# Tuning a Minibinder Against DGCR6-Like Protein

Our target is DiGeorge syndrome critical region protein 6-like, from tetrapods. The site is a largely helical surface, where charged and polar side chains surround nonpolar patches. We approach it with a 92-residue minibinder.

Target sequence: MPRARRAAHSQPRRLQSPAAGGSVFPPAMERCGPGLGYEEPAERARQQERHYQLLSELQALVKGLPSACQQRLSYTILSDLALALIDGTVFEIVQGLLEIQHLTEKNLYNQRLKLHSEHRVLKQEMFHRHKEAQQSCKPHNLPILKAAQQRELEAVEQRIREEQRLMDEKIVLELDQKVVDQQSTLEKAGVSGFYITTNPQELTLQMNLLELIRKLQQKESLPEKAFS

Starting binder: MKIYLKRLFKILKNFVSIFPDDDDYEEVLDDLESILYDSDDDDDDDWEFIFFEMLRIVLRVVRKNGGYEAYYWEYLDFMDFFFKLLDEEEEE

Here is the predicted structure of the unmutated complex.
């Protein structure tokens, strides 16, 4: 009876019963679960699906970038980036780096604003002294007094310009250092496209990559993300 | 203060227009314009917040277009204009 042999073939998806087998017998080998470095087939499939989903979303977001940036963002770069994003750690790192940058910018601006306020007070105090001196000055001495006061004004304004220039140079240097810190952090985290550089075109690309990651994180955190 | 921030916003838009268009700037600029030109009340009248948002746009634009060193003078012009407006707002 050849059909009886077909019945032995009836365990085609023996896999069907393993799912139900909870705690049973071939179980020692298959229930032992993953060994060191082995991932469950279902977990690997979820990660592959996540990688594809992230890559698809990155490709869509890239279309909003300038044409020059799109040309530099190969499929390989985006695929490697998506791979790095799977476990979510890079999203946390980028969020932290951007928060630090925002706080740094705010702190540097507050220092610059304080400097401006100090300069305003300095000039107001000087004008007040000048006005009082002119009011108590004999008329024939007034031209000499005004000439001295004009020289003081010019000296104070030069000091103010120099101090402002030095502060603004310091601000730019500190902002550039934050970029270097971000590049180094992301490079050590294995994020594709990040390395220390001062090349303007490479800086532009890296900033666009950061913004892609941020936009992708925003989509991931929306409650309706699962439905879109 | 709000009048001075509106003047600064116009300068910001002109500054951004020097650089290639980017859809991200358009959305942020539209949001700032709405805050500045709608009759927003004074319970959140923090001009520093509005200025910080404008500054962030300037810094972001500069960074995306070659870095802070490449556009150092343009950044300084923006800051200098802001401080001149601030001085005008404060009566002598």
């Amino acid at each position: 009876m050849p059909r009886a042999r077909r019945a032995a073939h009836s365990q085609p998806r023996r896999l069907q019963s393993p799912a139900a087998g909870g705690s049973v017998f071939p179980p020692a080998m298959e229930r032992c679960g993953p060994g060191l470095g082995y991932e469950e087939p279902a977990e690997r499939a979820r990660q592959q699906e996540r990688h594809y989903q992230l890559l698809s979303e990155l490709q869509a977001l890239v279309k909003g970038l300038p044409s020059a940036c799109q040309q530099r963002l190969s499929y390989t770069i985006l695929s490697d980036l998506a791979l790095a994003l799977i476990d979510g750690t890079v999203f946390e790192i980028v969020q932290g780096l951007l928060e630090i940058q925002h706080l740094t910018e705010k702190n540097l601006y507050n220092q610059r604003l304080k400097l401006h306020s100090e300069h305003r007070v300095l000039k107001q105090e000087m004008f007040h002294r000048h006005k009082e001196a002119q009011q108590s000055c004999k008329p024939h001495n007034l031209p000499i007094l005004k000439a001295a006061q004009q020289r003081e004004l010019e000296a104070v304004e030069q000091r103010i310009r120099e101090e402002q220039r030095l502060m603004d140079e310091k601000i730019v240097l500190e902002l550039d250092q934050k970029v270097v810190d971000q590049q180094s952090t992301l490079e050590k985290a294995g994020v594709s496209g990040f390395y220390i550089t001062t090349n303007p075109q490479e800086l532009t690309l890296q900033m666009n990559l950061l913004e892609l990651i941020r936009k992708l994180q925003q989509k991931e955190s929306l409650p309706e993300k699962a439905f879109s | 203060m709000k009048i001075y921030l509106k003047r600064l916003f116009k300068i910001l838009k002109n500054f951004v227009s020097i650089f290639p268009d980017d859809d991200d700037y358009e959305e942020v600029l539209d949001d700032l314009e709405s805050i500045l030109y709608d009759s927003d009340d004074d319970d959140d009248d923090d001009w520093e917040f509005i200025f910080f948002e404008m500054l962030r746009i300037v810094l972001r634009v500069v960074r995306k277009n070659g870095g802070y060193e490449a556009y150092y003078w343009e950044y300084l012009d923006f800051m200098d204009f802001f401080f001149k407006l601030l001085d005008e707002e404060e009566e002598e």

Every structure and binding effect you will see is predicted by computation, and none is measured.

At the outset, the binder's third helix lies against target H102, Y109 and M207. The following loop reaches target L175, and the fourth helix runs past target V172, D168 and H116. We compare each variant with the parent sequence, meaning the best design so far. Substitutions always refer to the binder.

## 1. Y72→E/D87→W

Y72 rests on target D168 and V172, while D87 hydrogen-bonds to target H116 and pairs with R120.

Predicted affinity holds about level, so the parent sequence stays. E72 keeps the V172 contact, and W87 lies across target H116, H119, R120 and K123. Broader packing may offset the lost polar bonds.

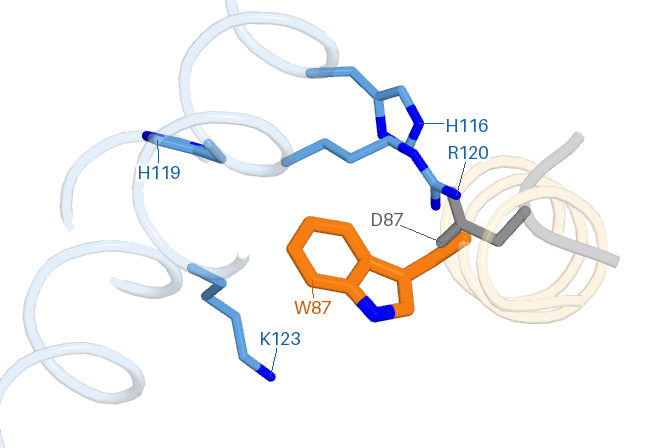
D87→W beside target H116, H119, R120 and K123, with the old side chain gray, the new one orange and target residues blue. Here and below, any dashes link polar atoms that lie close in one sampled model; only those that persist from model to model count as bonds in the text.

## 2. R56→K/L76→S

R56 leans on target H102, and L76 on target D168.

This pair is expected to enhance affinity, and we carry both forward. Each new side chain only grazes the target, but binder R60 gains contact with target M207, Y68 with V172, and Y75 with D168. Smaller residues may let their neighbors settle closer, and serine plausibly suits an acidic partner better than leucine does.

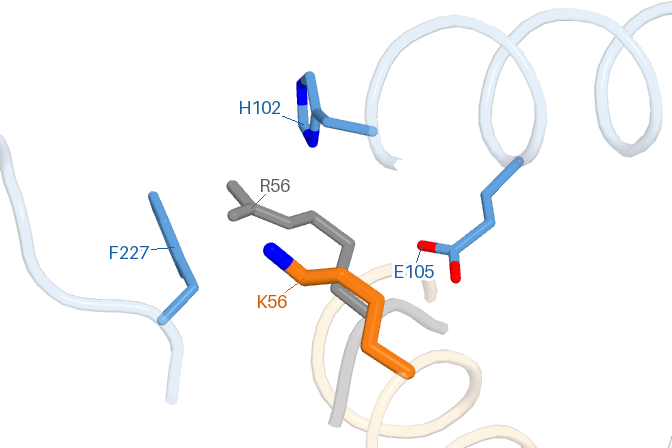
R56→K with target H102, E105 and F227.

## 3. D23→W/Y68→H/F83→L

D23 touches target P66. Y68 covers target V172, L175 and D176, while F83 sits against target R112, L113 and H116.

Predicted affinity falls sharply, and the binder has no reliable placement. Shrinking two well-packed aromatic residues is a plausible cause, although the added tryptophan could also contribute.

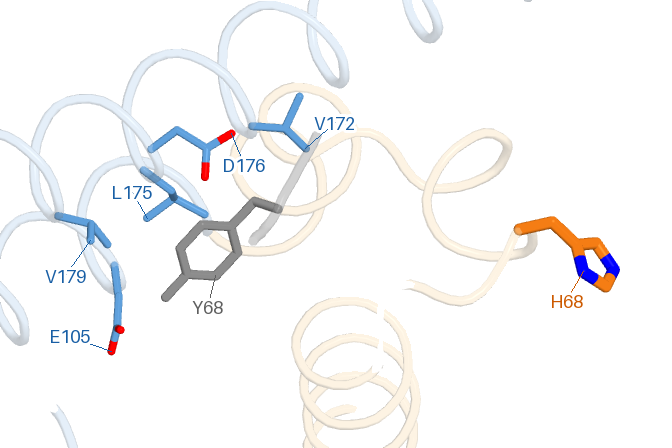
Y68→H, laid onto the earlier design's pose, near target V172, L175 and D176.

## 4. K64→E/E69→D

K64 touches target M207 and makes a backbone hydrogen bond with T204. E69 has a similar bond with target D176, despite their shared negative charge.

By the score, nothing much changes, and we keep the parent sequence. Both bonds survive, as does the M207 contact. Backbone interactions depend little on side-chain identity, which may explain why even a charge reversal is tolerated here.

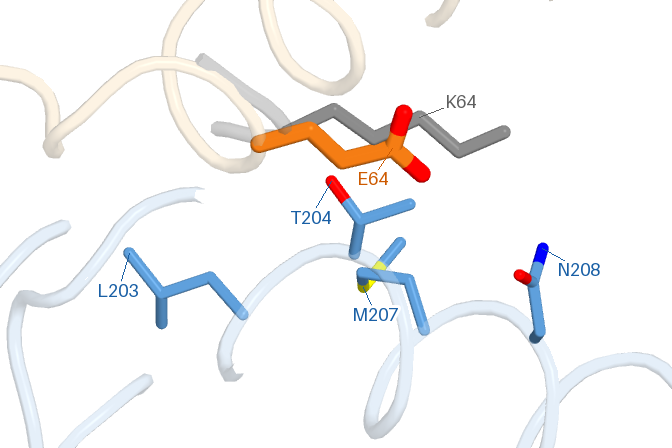
K64→E among target L203, T204, M207 and N208.

## 5. D22→V/R63→F

D22 merely brushes target C69. R63 hydrogen-bonds to target Q101 and Q182 while lying along V179 and M207.

The variant is inferior by the score. The binder docks differently, with F63 on target E169 and V172 and V22 making no lasting contact. Phenylalanine cannot donate hydrogen bonds to the glutamines, so an anchor has probably been lost.

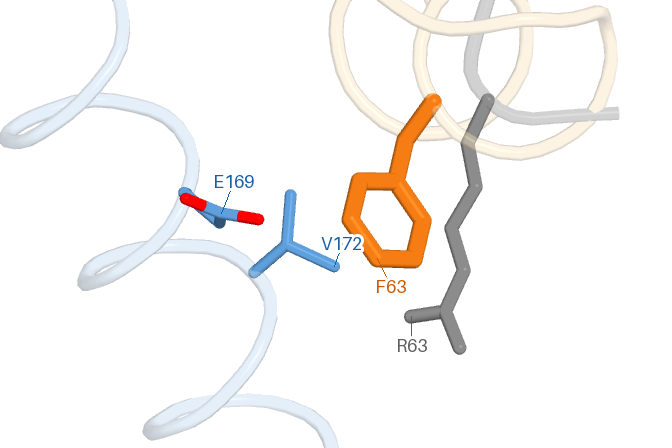
R63→F near target E169 and V172, with the old binder laid onto the new pose.

## 6. L59→A/F83→L

L59 rests against target E105, and F83 spans target R112, L113 and H116.

Here predicted affinity falls. A59 scarcely reaches E105, and L83 loses L113. Both substitutions remove nonpolar surface, so either could be responsible.

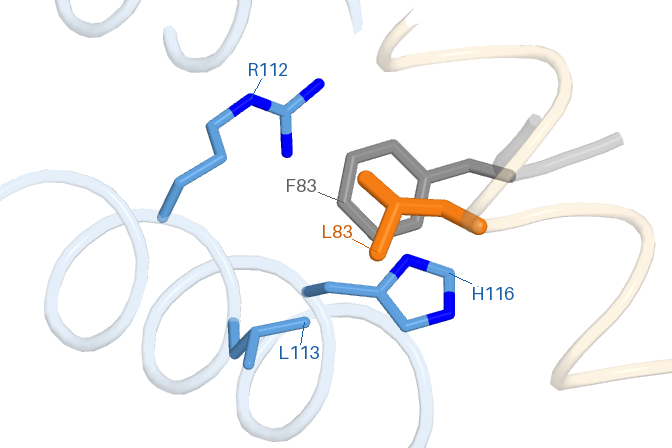
F83→L beside target R112, L113 and H116.

## 7. D24→F/K64→D/D87→E

D24 lies at the fringe, near target C69 and N208. K64 meets target T204 and M207, and D87 hydrogen-bonds to target H116.

Together these are expected to reduce affinity. F24 finds target E211, but the short D64 loses M207, and E87 touches H116 without bonding to it. Binder R63 also loses its bonds to target Q101 and Q182, so the cost may partly be indirect.

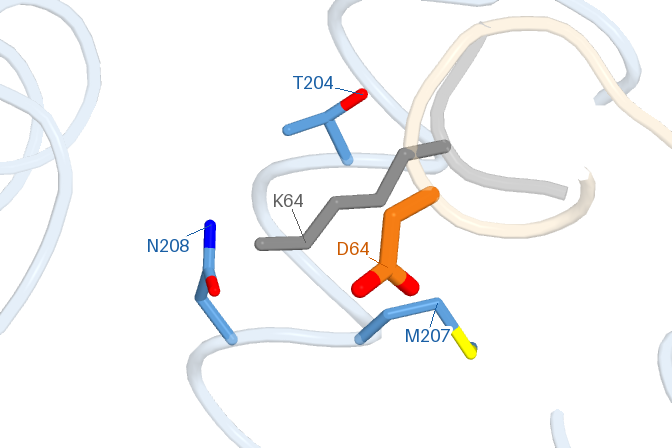
K64→D with target T204, M207 and N208.

## 8. F83→L/D87→S

Both original residues engage target H116, F83 by packing and D87 by a hydrogen bond. F83 also reaches target R112 and L113.

Again predicted affinity falls. S87 preserves the hydrogen bond, whereas L83 once more loses L113. That points toward the leucine, though we never see it alone.

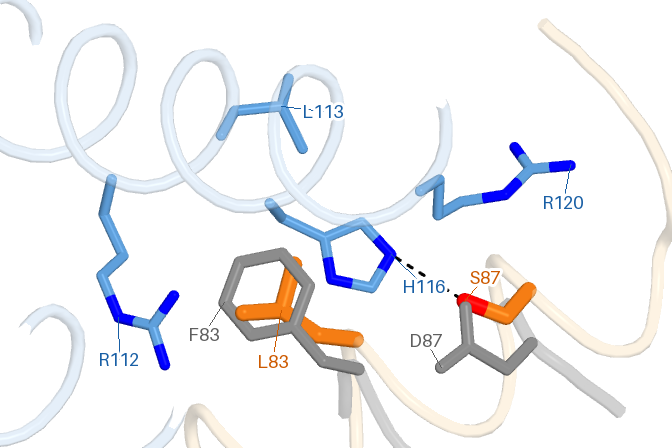
F83→L/D87→S facing target R112, L113, H116 and R120.

## 9. L59→A/M79→F

L59 contacts target E105, while M79 only skims target R112.

The result is inferior by the score. F79 reaches target Y109, but A59 nearly lets go of E105. The binder shifts, and its R63 leaves target V179. The new aromatic contact may not compensate for thinner packing along the third helix.

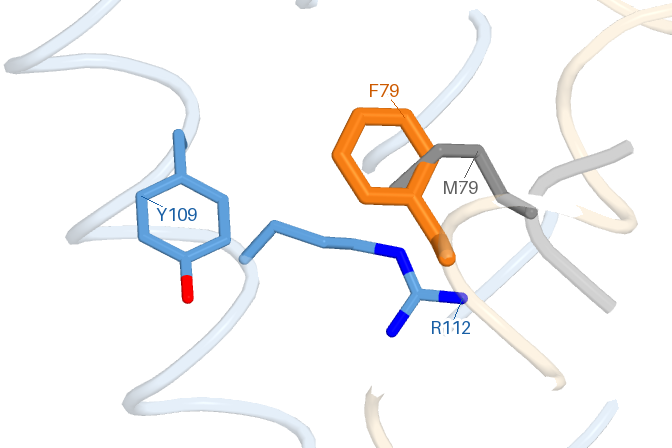
M79→F near target Y109 and R112.

## 10. D23→E/Y72→L/E91→D

D23 touches target P66, Y72 lies over target D168, E169 and V172, and E91 has no consistent partner.

Predicted affinity rises, making this our parent sequence. L72 keeps the tyrosine's partners with less bulk, E23 loses steady contact, and D91 forms a salt bridge with target R120. Binder S76 now hydrogen-bonds to target D168, and binder D80 pairs with target R112. Better polar pairing along the fourth helix and tail may explain the gain.

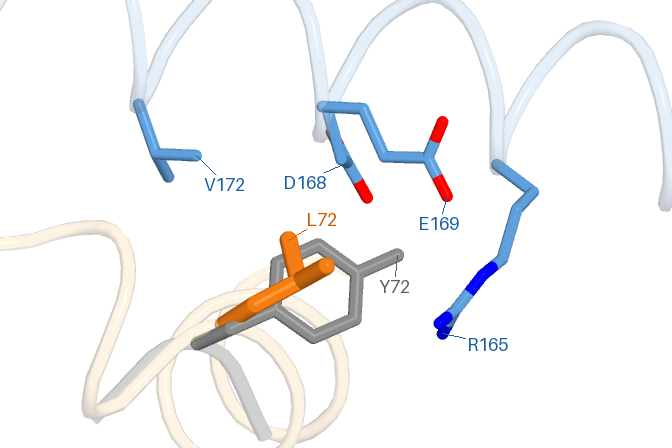
Y72→L with target R165, D168, E169 and V172.

## 11. F49→E/Y75→W/F83→T

F49 has no stable target contact. Y75 sits on target D168 and I171, and F83 on target R112, L113 and H116.

We see little change in predicted affinity and retain the parent sequence. E49 grazes target K106, and T83 keeps only H116. However, W75 adds target V172 and a hydrogen bond to D168, while binder M79 and F82 cover target R112 and L113. Losing the ring at 83 seems tolerable when other residues compensate.

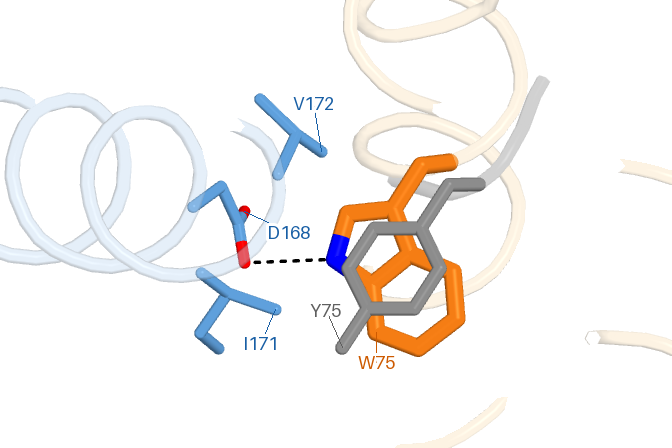
Y75→W against target D168, I171 and V172.

## 12. D24→A/F51→M/L72→D

D24 is in slight contact with target P66 and C69. F51 lies on target Y109, and L72 on target D168, E169 and V172.

This combination is expected to reduce affinity. In a different binding pose, A24 meets target P200, M51 hardly touches Y109, and D72 pairs with target R165. Aspartate may fit poorly beside the acidic D168 and E169, but glutamate was tolerated in variant 1, so charge alone is an incomplete explanation.

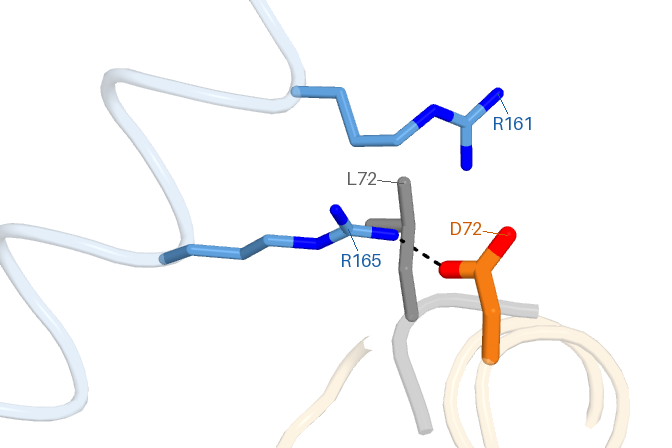
L72→D near target R161 and R165, with the old binder laid onto the new pose.

## 13. F51→H/K64→M

F51 packs against target Y109, and K64 against target T204 and M207.

The score is essentially unchanged, and neither substitution is kept. H51 retains the Y109 contact and adds a hydrogen bond, while M64 still meets T204 and M207. Elsewhere, salt bridges to target R112 and R120 disappear, perhaps cancelling any gain.

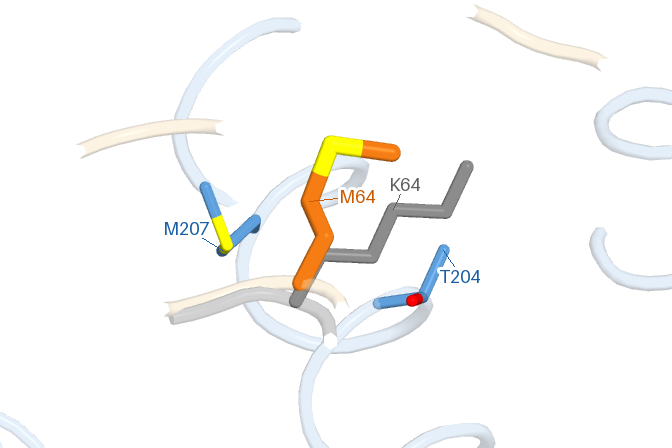
K64→M beside target T204 and M207.

## 14. F52→W/Y68→K/E69→A

F52 contacts target H102, E105 and K106. Y68 covers target V172, L175 and D176, and both it and E69 make backbone hydrogen bonds with D176.

Predicted affinity falls steeply, and no trustworthy complex emerges. As in variant 3, Y68 is gone, suggesting that its ring helps seat the binder. Crowding by tryptophan or the loss of E69 could also matter.

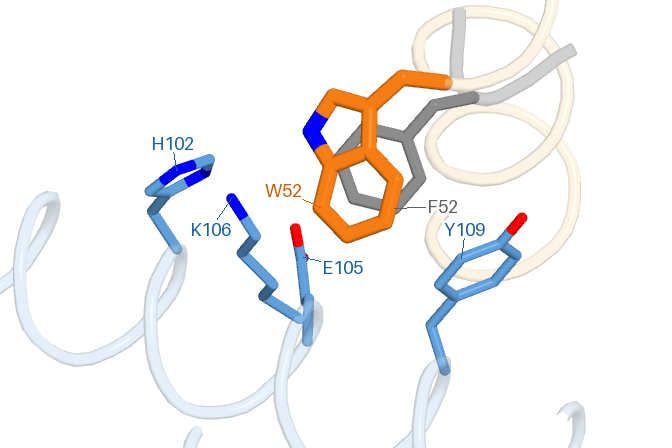
F52→W with target H102, E105, K106 and Y109.

## 15. L12→A/F51→H

L12, in the first helix, makes no regular target contact. F51 rests on target Y109.

This variant is superior by the score and becomes the parent sequence. H51 both packs and hydrogen-bonds with Y109. Binder E48 gains target Y109 and L113, and binder E23 pairs with target R72. Histidine suits a tyrosine's ring and hydroxyl, but the same substitution brought no net gain in variant 13. A12 remains out of contact and may help indirectly, or M64 may have masked a benefit earlier.

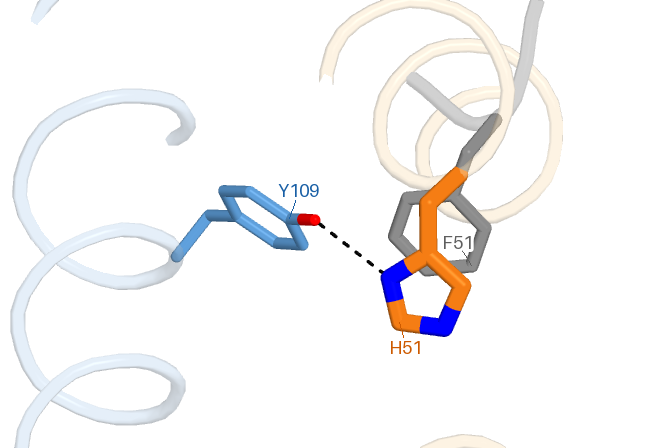
F51→H against target Y109.

## 16. K64→M/E74→V

K64 lies on target T204 and M207, with a backbone bond to T204. E74 has no steady partner on the target.

The pair is expected to reduce affinity greatly. The binder shifts, M64 moves to target N208, and binder L59 leaves target E105. V74 still makes no lasting contact. Since M64 was tolerated in variant 13, valine's weaker helix preference or the changed parent sequence may matter; the contacts don't settle it.

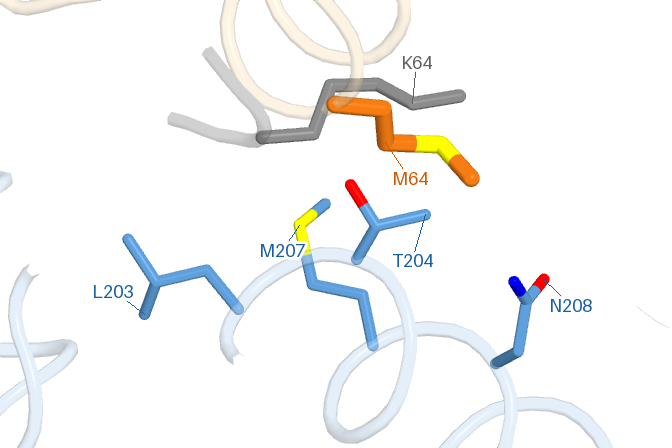
K64→M among target L203, T204, M207 and N208.

## 17. E48→R/R63→Y/L72→I

E48 touches target Y109 and L113. R63 bonds to target Q101 and Q182, and L72 rests on target E169 and V172.

By the score, this variant is far inferior. The binder moves, and R48 almost loses Y109, although I72 keeps its partners. Y63 lies against target V179, L203 and M207 without bonding to the glutamines. As in variant 5, an aromatic ring seems a poor replacement for arginine's polar tip.

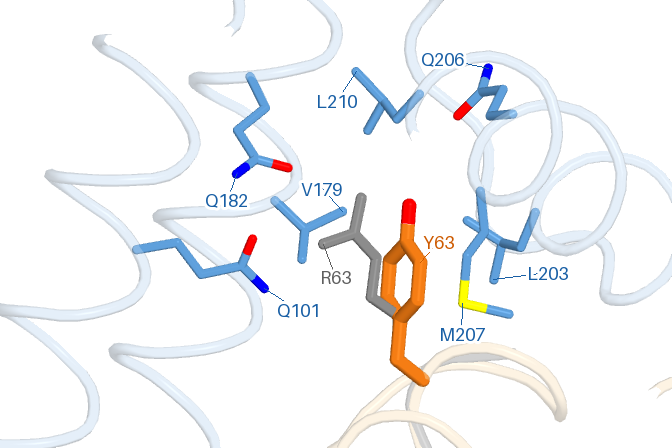
R63→Y near target Q101, V179, Q182, L203 and M207.

## 18. E23→F/L59→Y/L86→I

E23 touches target A68 and pairs with R72. L59 sits between target E105 and L175, and L86 on target H116.

Predicted affinity falls. F23 gives up the salt bridge, I86 leaves H116, and binder H51 loses its bond to target Y109. Y59 keeps the leucine's partners, so the losses elsewhere are the likelier cause.

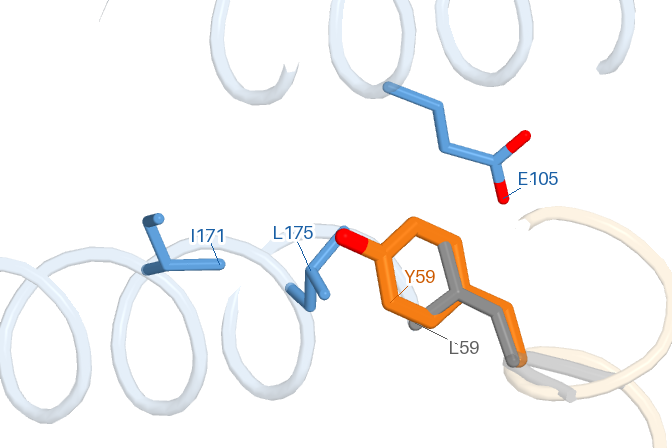
L59→Y with target E105, I171 and L175.

## What this target wants

The best design is variant 15, carrying L12→A/D23→E/F51→H/R56→K/Y72→L/L76→S/E91→D. Its predicted affinity is far above the starting binder's, and its interface is modelled with confidence.

Final binder: MKIYLKRLFKIAKNFVSIFPDDEDYEEVLDDLESILYDSDDDDDDDWEFIHFEMLKIVLRVVRKNGGYEAYLWEYSDFMDFFFKLLDEEEDE

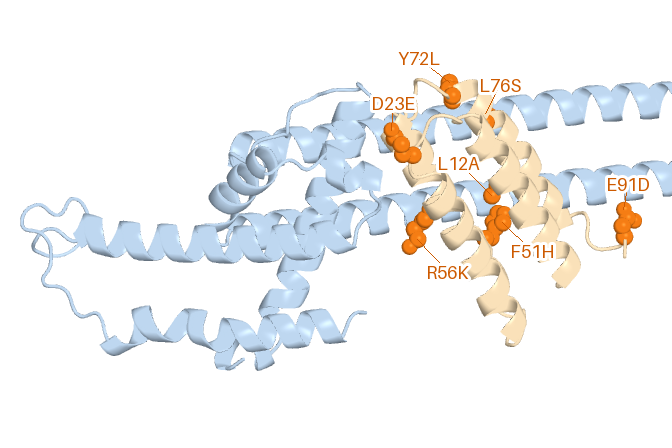
The final complex, with the target pale blue, the binder pale orange and side chains that differ from the start as orange spheres.

With every substitution made in company, these lessons are inferences. On the binder's third helix, the predictions favor arginine at 63, bonding to target Q101 and Q182, and leucine at 59, between target E105 and L175. They favor rings around target Y109: phenylalanine at 52 and histidine, which also hydrogen-bonds, at 51.

In the following loop, they favor tyrosine at 68 over target V172 and L175. The fourth helix does best with leucine at 72 on target V172, a small polar serine at 76 by target D168, and phenylalanine at 83 across target R112, L113 and H116. Around the edges, acidic binder residues at 23, 24 and 77 complement target R72 and R165.

The predictions argue against aromatics at 63, alanine at 59, replacing Y68, and shrinking F83 without compensating packing. Treat position 64 cautiously too, since its tolerance depends on the rest of the sequence.